# Nanobody changes against an actinomycete isochorismatase

An aspartate at the end of a loop, just before a helix, puts a negative charge on an otherwise largely nonpolar site. The target it belongs to is an isochorismatase of siderophore biosynthesis from Actinomycetes, possibly a single domain of it. The binder was a 120-residue nanobody. None of these binders was made or assayed; all structures and binding outcomes were computed.

Target sequence: MSLTLDQLRADVADVLGEDPADIPADENLVDYGLDSVRLMTLLGRWRRDHGVTASFADLAEQPALEKWVPLLAQGA

Starting nanobody: QVQLVESGGGLVQAGGSLRLSCAASGSTFSFDIMGWYRQAPGKQREVVATSTSDGFTIYADSVKGRFTISRDNDKNTVDLQMNNLKPEDTADYYCRAFREDDYGRTYDYWGQGTQVTVSS

Predicted complex (target, then binder):
Amino acid sequence: MSLTLDQLRADVADVLGEDPADIPADENLVDYGLDSVRLMTLLGRWRRDHGVTASFADLAEQPALEKWVPLLAQGA
Amino acid sequence: QVQLVESGGGLVQAGGSLRLSCAASGSTFSFDIMGWYRQAPGKQREVVATSTSDGFTIYADSVKGRFTISRDNDKNTVDLQMNNLKPEDTADYYCRAFREDDYGRTYDYWGQGTQVTVSS
């Protein structure tokens, strides 16, 4: 049910066109090319495939994988 | 067919202000994201500011406190108020409108751009 850090990294890397190994867990993803459109694309995918309930605003405030894990691990 | 029409660019002195406007015509739907991007000579296109349809905004660090994005969902317009302009703000400015439906289909449109030149 919950997205793992590795799954998040892979999805982010895919949207950015980067190697997952180049996507840090603790840095601001805006510095790696994330913008609102790419974030909306990821969120739409996660809502459809994993039933994620986090809002766009929740993710956009601190756009880093480690900050996203607890927000996207919502299985409850 | 959807078209994005930008206006408001031009030449301005450092410290001055400009207001960019963009209208999306030909759409039967509203957009999830509308925003402004820019590209300076020899550089990659970068985000300046975006707004979701419910008003959540994201600004590049370099423009925070100086630029204000606003949109009118009923008119499908997005504006960028640019204050305290600096020479490094010189670029082509592009309007973007984006929507993703429930099935993952995307509708992603760009304007032709409007030039902003800030002289010292």

Numbering runs sequentially along each chain rather than following an antibody scheme. Initially, binder Y37 and R96 engaged that aspartate, target D35, while binder T50 hydrogen-bonded to target S36. CDR1 and CDR3 lay against target V37 and M40, and CDR2 against target F56, A57 and A60. Both chains had an F56.

All changes were in the binder. Each candidate was built on and compared with the reference, the best design up to that point.

## I33V

In the model, I33V in CDR1 left the binder about as sticky toward the target as before. Valine, one carbon shorter, kept isoleucine's packing on target S36, V37 and M40, and binder D32 gained contact with M40. The extra carbon seemed dispensable, and the reference stayed unchanged.

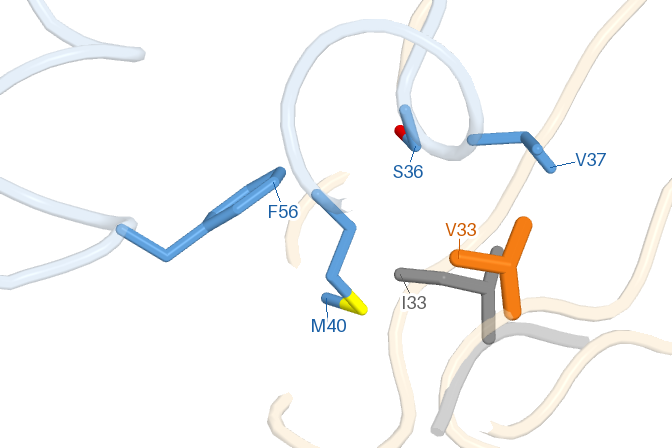
I33V near target S36, V37, M40 and F56, with the old side chain gray, the new one orange and target residues blue. Throughout, dashed lines are the polar contacts of just the one model drawn; some don't hold up in repeat predictions, and the text doesn't count them.

## I58L

With I58L in CDR2, the predicted grip on the target tightened. Isoleucine had rested on target F56, whereas leucine lay against V30, D35, S36, A60 and P63. Binder V47 reached target G33, binder T50 bonded to the S36 backbone, and the binder Y59 backbone bonded to target N28, although binder F56 left target A60.

Leucine branches farther from the backbone than isoleucine, which probably suited this mostly nonpolar patch. The candidate became the reference.

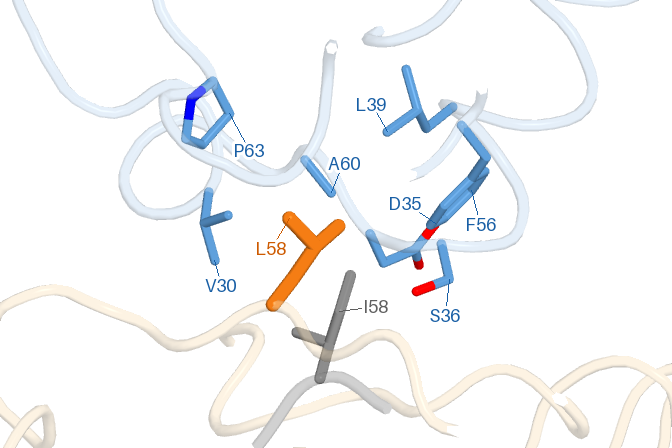
I58L among target V30, D35, S36, L39, F56, A60 and P63.

## T50A

According to the prediction, T50A in CDR2 made the binder far worse at holding the target. Threonine had hydrogen-bonded to both the side chain and the backbone of target S36. Alanine has no hydroxyl, and the candidate could not be placed reliably, suggesting that those bonds helped anchor the complex.

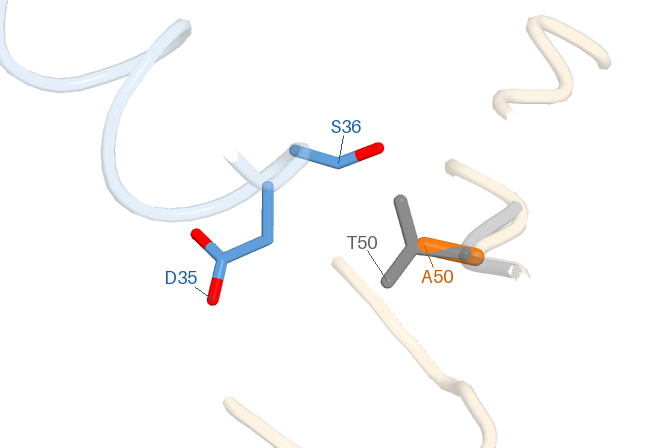
T50A overlaid on the earlier pose, beside target D35 and S36.

## T52Y

What T52Y in CDR2 did was sharply reduce predicted binding. The small threonine had packed against target F56; with tyrosine, no dependable arrangement emerged. The ring may have been too large for the available space.

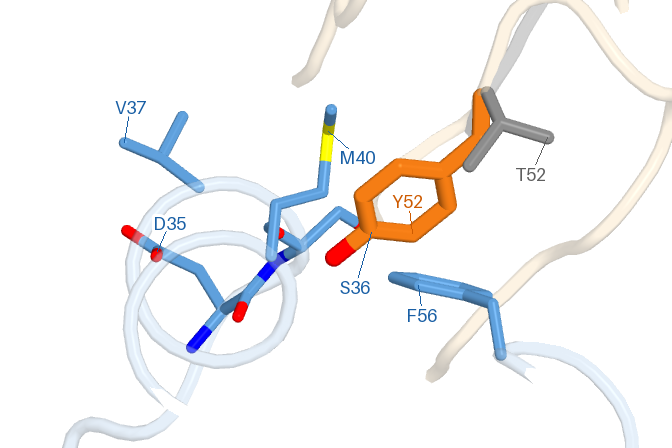
T52Y overlaid on the earlier pose, with target D35, S36, V37, M40 and F56.

## L58D

L58D rendered the modelled binder less sticky. Aspartate kept no steady contact in place of leucine's broad packing, and the binder shifted. Its Y37 lost the bond to target D35, and its V47 left target V30 and G33.

New contacts, including a salt bridge from binder E100 to target R48, did not compensate. A negative charge was probably unwelcome on a nonpolar patch beside target D35.

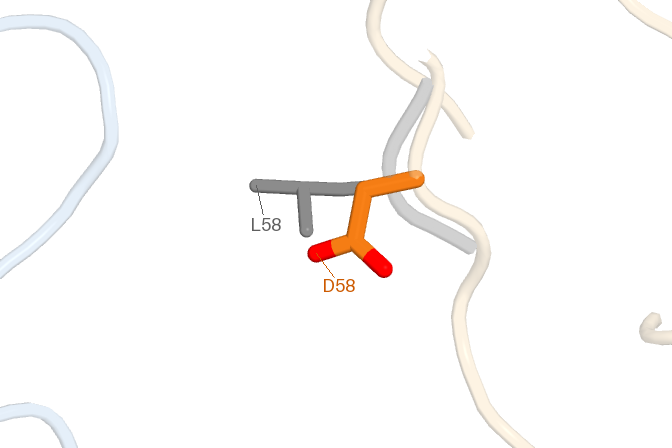
L58D with the old binder overlaid on the new pose, and no target residue close enough to draw.

## L58G

The computed grip of the L58G variant loosened greatly. Glycine removed the side chain that had spanned the patch from target V30 to P63, and no convincing pose remained. Lost packing, perhaps with added backbone flexibility, was the likely cause.

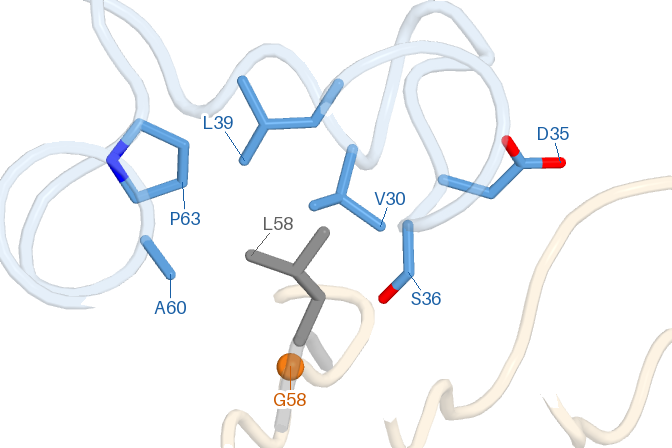
L58G overlaid on the earlier pose, among target V30, D35, S36, L39, A60 and P63.

## R96I

R96I in CDR3 was predicted to make the binder much worse at holding the target. Arginine had formed a salt bridge with target D35 and leaned on V37. Isoleucine offered a nonpolar surface but no charge, and the complex became uncertain. Target D35 apparently needed its positive partner.

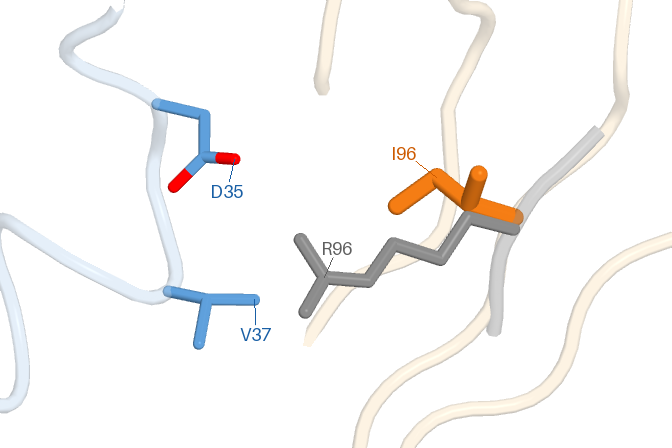
R96I overlaid on the earlier pose, near target D35 and V37.

## F56H

The effect of F56H in CDR2 was a large boost in predicted binding. Histidine packed on target F56 and A57, just as phenylalanine had, so the contacts did not explain the gain. A smaller, more polar ring may have suited the spot better. This candidate became the reference, carrying I58L/F56H.

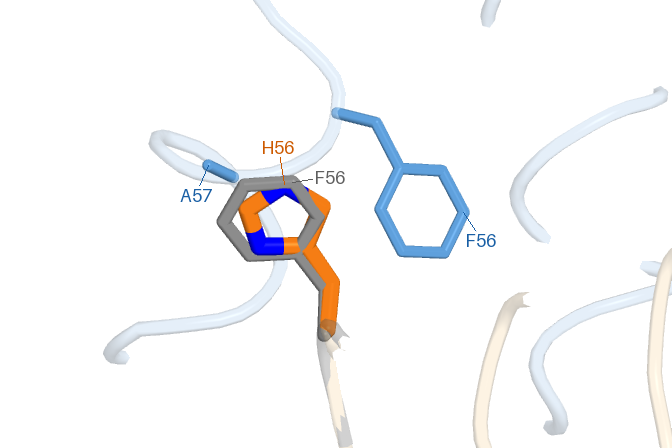
Binder F56H against target F56 and A57.

## I33V/L58N/F98H

In the model, I33V/L58N/F98H, spanning all three CDRs, rendered the binder far less sticky. Binder I33 had touched target S36, V37 and M40, binder L58 the patch around target V30, and binder F98 target V37. The candidate had no trustworthy pose.

I33V alone had been neutral earlier, so suspicion fell on the polar replacements at nonpolar contacts, but their effects could not be separated.

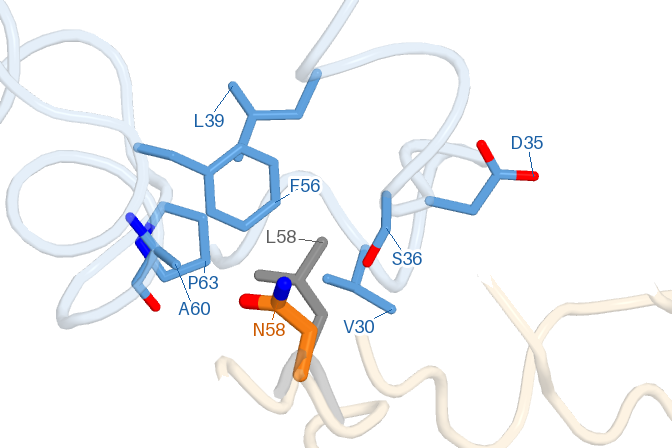
L58N overlaid on the earlier pose, among target V30, D35, S36, L39, F56, A60 and P63.

## T52I

The predicted grip of the T52I variant loosened. Isoleucine still packed on target F56, as threonine had, but binder I33 lost contact with target M40. Together with T52Y, this suggested that position 52 had little room for anything larger than threonine.

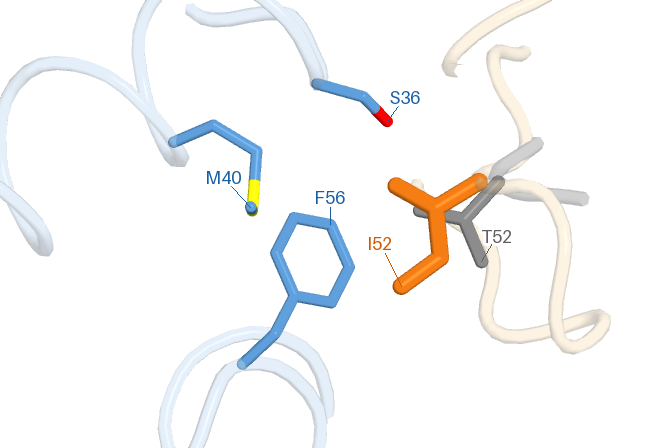
T52I near target S36, M40 and F56.

## T57A

According to the prediction, T57A in CDR2 made the binder neither appreciably better nor worse at holding the target. Both side chains only grazed target A60, which probably explained the tolerance. Binder T50 and L58 picked up contacts along target L34 to S36 without a clear benefit, and the reference kept T57.

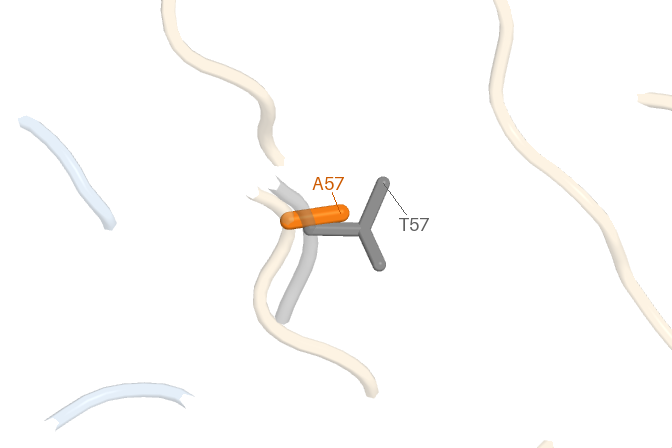
T57A, with no target residue near enough to be shown.

## L58F

What L58F did was cut predicted binding steeply. Of leucine's partners, phenylalanine kept only target V30, and the pose moved. Binder V47 left target V30 and G33, and binder T50 lost its bond to the S36 backbone, despite some added packing along target S36 to M40. Being nonpolar was evidently insufficient, and the rigid ring probably did not fit.

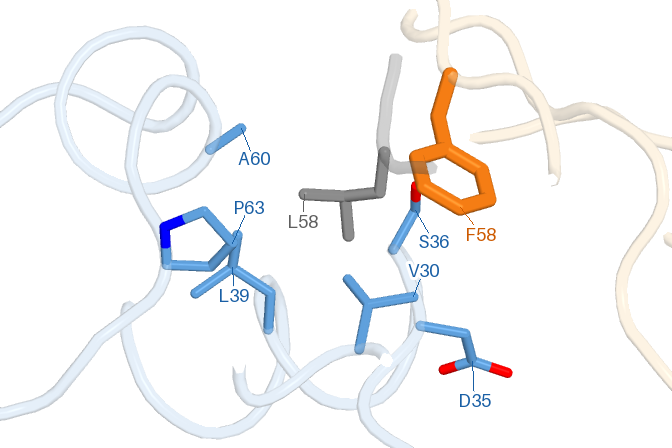
L58F among target V30, D35, S36, L39, A60 and P63.

## H56M

H56M rendered the binder less sticky in the calculation. Methionine touched the same target residues as histidine, F56 and A57, leaving the loss unexplained by contacts. Since phenylalanine had also trailed histidine, the position may have preferred a compact polar ring to a nonpolar side chain.

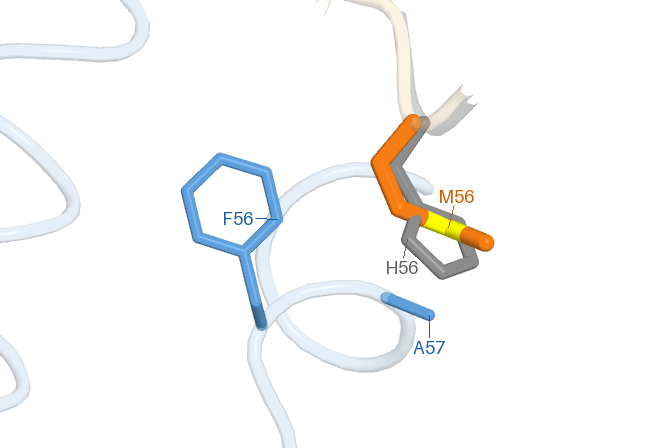
Binder H56M against target F56 and A57.

## F98W

With F98W in CDR3, the modelled grip neither tightened nor loosened noticeably. Tryptophan kept phenylalanine's packing on target V37 and also reached M40. The larger ring was accommodated, but the added contact brought no clear advantage and the change was not kept.

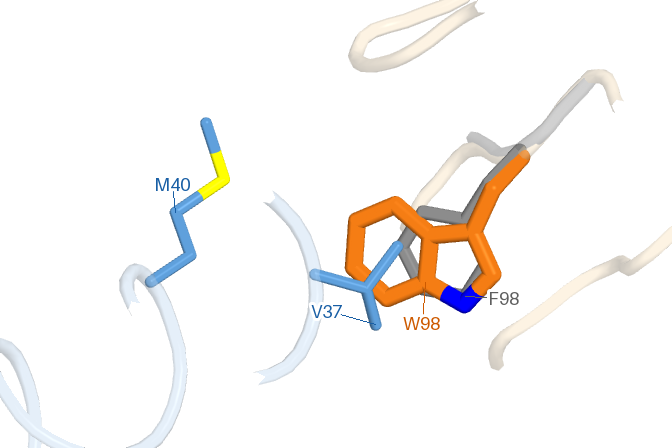
F98W beside target V37 and M40.

## F98M

F98M was predicted to make the binder worse at holding the target. Methionine still touched target V37, so the contacts alone gave no reason. A flat, rigid ring may have covered the valine better than a flexible chain.

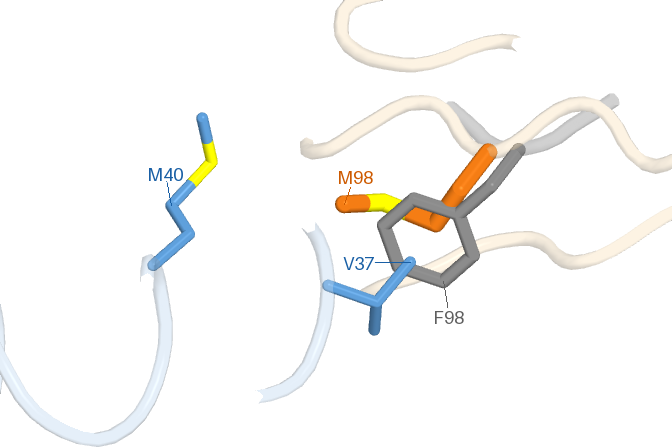
F98M near target V37 and M40.

## I33V/D102S/Y103S

The combined effect of I33V/D102S/Y103S was to boost predicted binding. Binder V33 kept target S36 and V37 but gave up M40. CDR3 positions 102 and 103 had no lasting target contact before or after, so the interface did not account for the gain.

The serines might have altered the loop's shape or charge favorably, but neither was tried alone. All three changes entered the reference together.

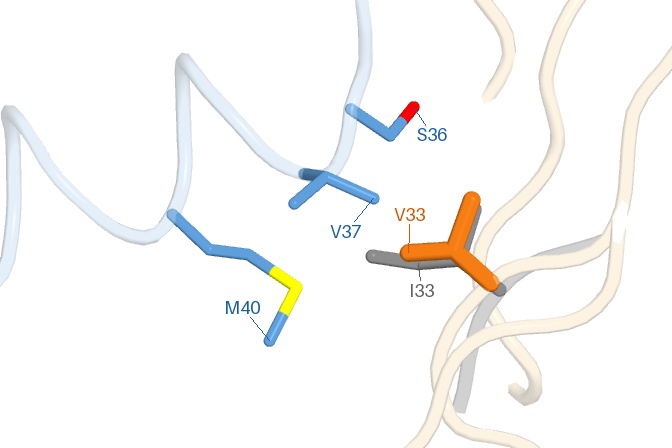
I33V beside target S36, V37 and M40.

## F98Y

In the model, F98Y left the binder no more or less sticky to any clear degree. Tyrosine packed on target V37 like phenylalanine, and its hydroxyl found no target partner. This again suggested that the ring was what mattered, and the reference kept F98.

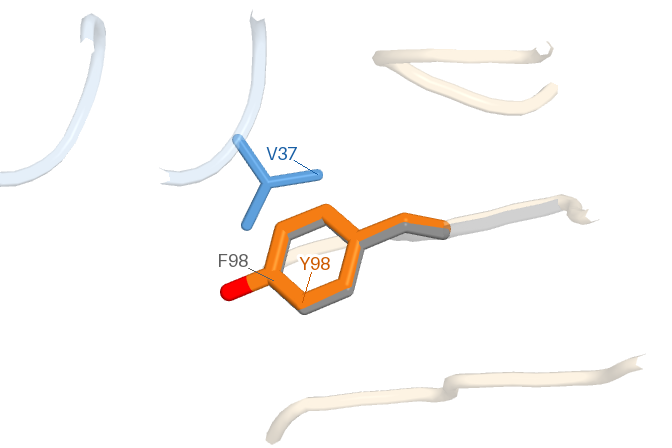
F98Y against target V37.

## L58R

The predicted grip of the L58R variant loosened drastically. Leucine's contacts with target V30, D35, S36, A60 and P63 gave way to an unresolved pose. Although D35 offered an opposite charge, arginine was probably too long and polar for the patch.

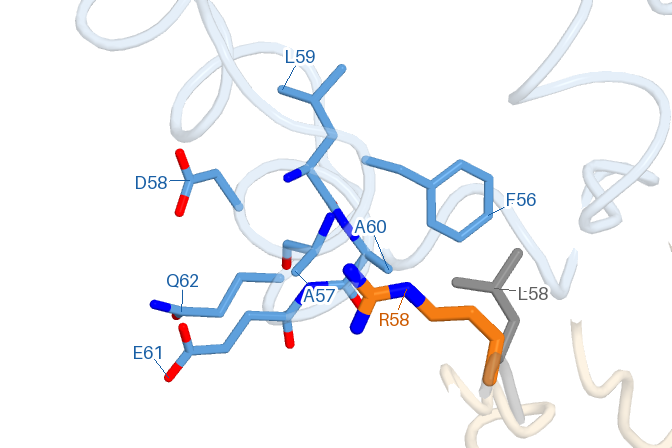
L58R overlaid on the earlier pose, near target F56, A57, D58, L59, A60, E61 and Q62.

## I33V/F56H/I58L/D102S/Y103S

The best design overall carried these five changes. It was predicted to bind far better than the starting nanobody, with a confidently modelled interface.

Final sequence: QVQLVESGGGLVQAGGSLRLSCAASGSTFSFDVMGWYRQAPGKQREVVATSTSDGHTLYADSVKGRFTISRDNDKNTVDLQMNNLKPEDTADYYCRAFREDSSGRTYDYWGQGTQVTVSS

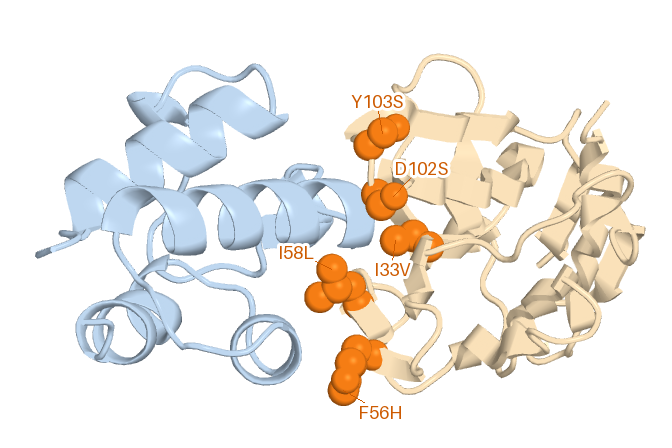
The whole final complex, with the target pale blue, the binder pale orange and side chains differing from the start as orange spheres.

## What the target wants from a binder

The predictions favored a polar core around target D35 and S36. Binder R96 supplied the salt bridge and T50 the hydrogen bonds to S36, and nonpolar replacement of either was very costly. Binder Y37 also bonded to D35, while V47 packed nearby and Y59 and D61 bonded to target N28, though these positions were never varied.

Around that core, shape appeared decisive. The patch formed by target V30, A60 and P63 favored leucine at binder position 58 over every alternative tried. Target F56 was best met by histidine at binder position 56 and a small threonine at 52. Target V37 suited isoleucine or valine at binder position 33 and phenylalanine, tyrosine or tryptophan at 98. Serines at 102 and 103 were favored only as part of a combined change.

The models argued against charge, glycine or a bulky ring at binder position 58, larger side chains at 52, and methionine at 56 or 98.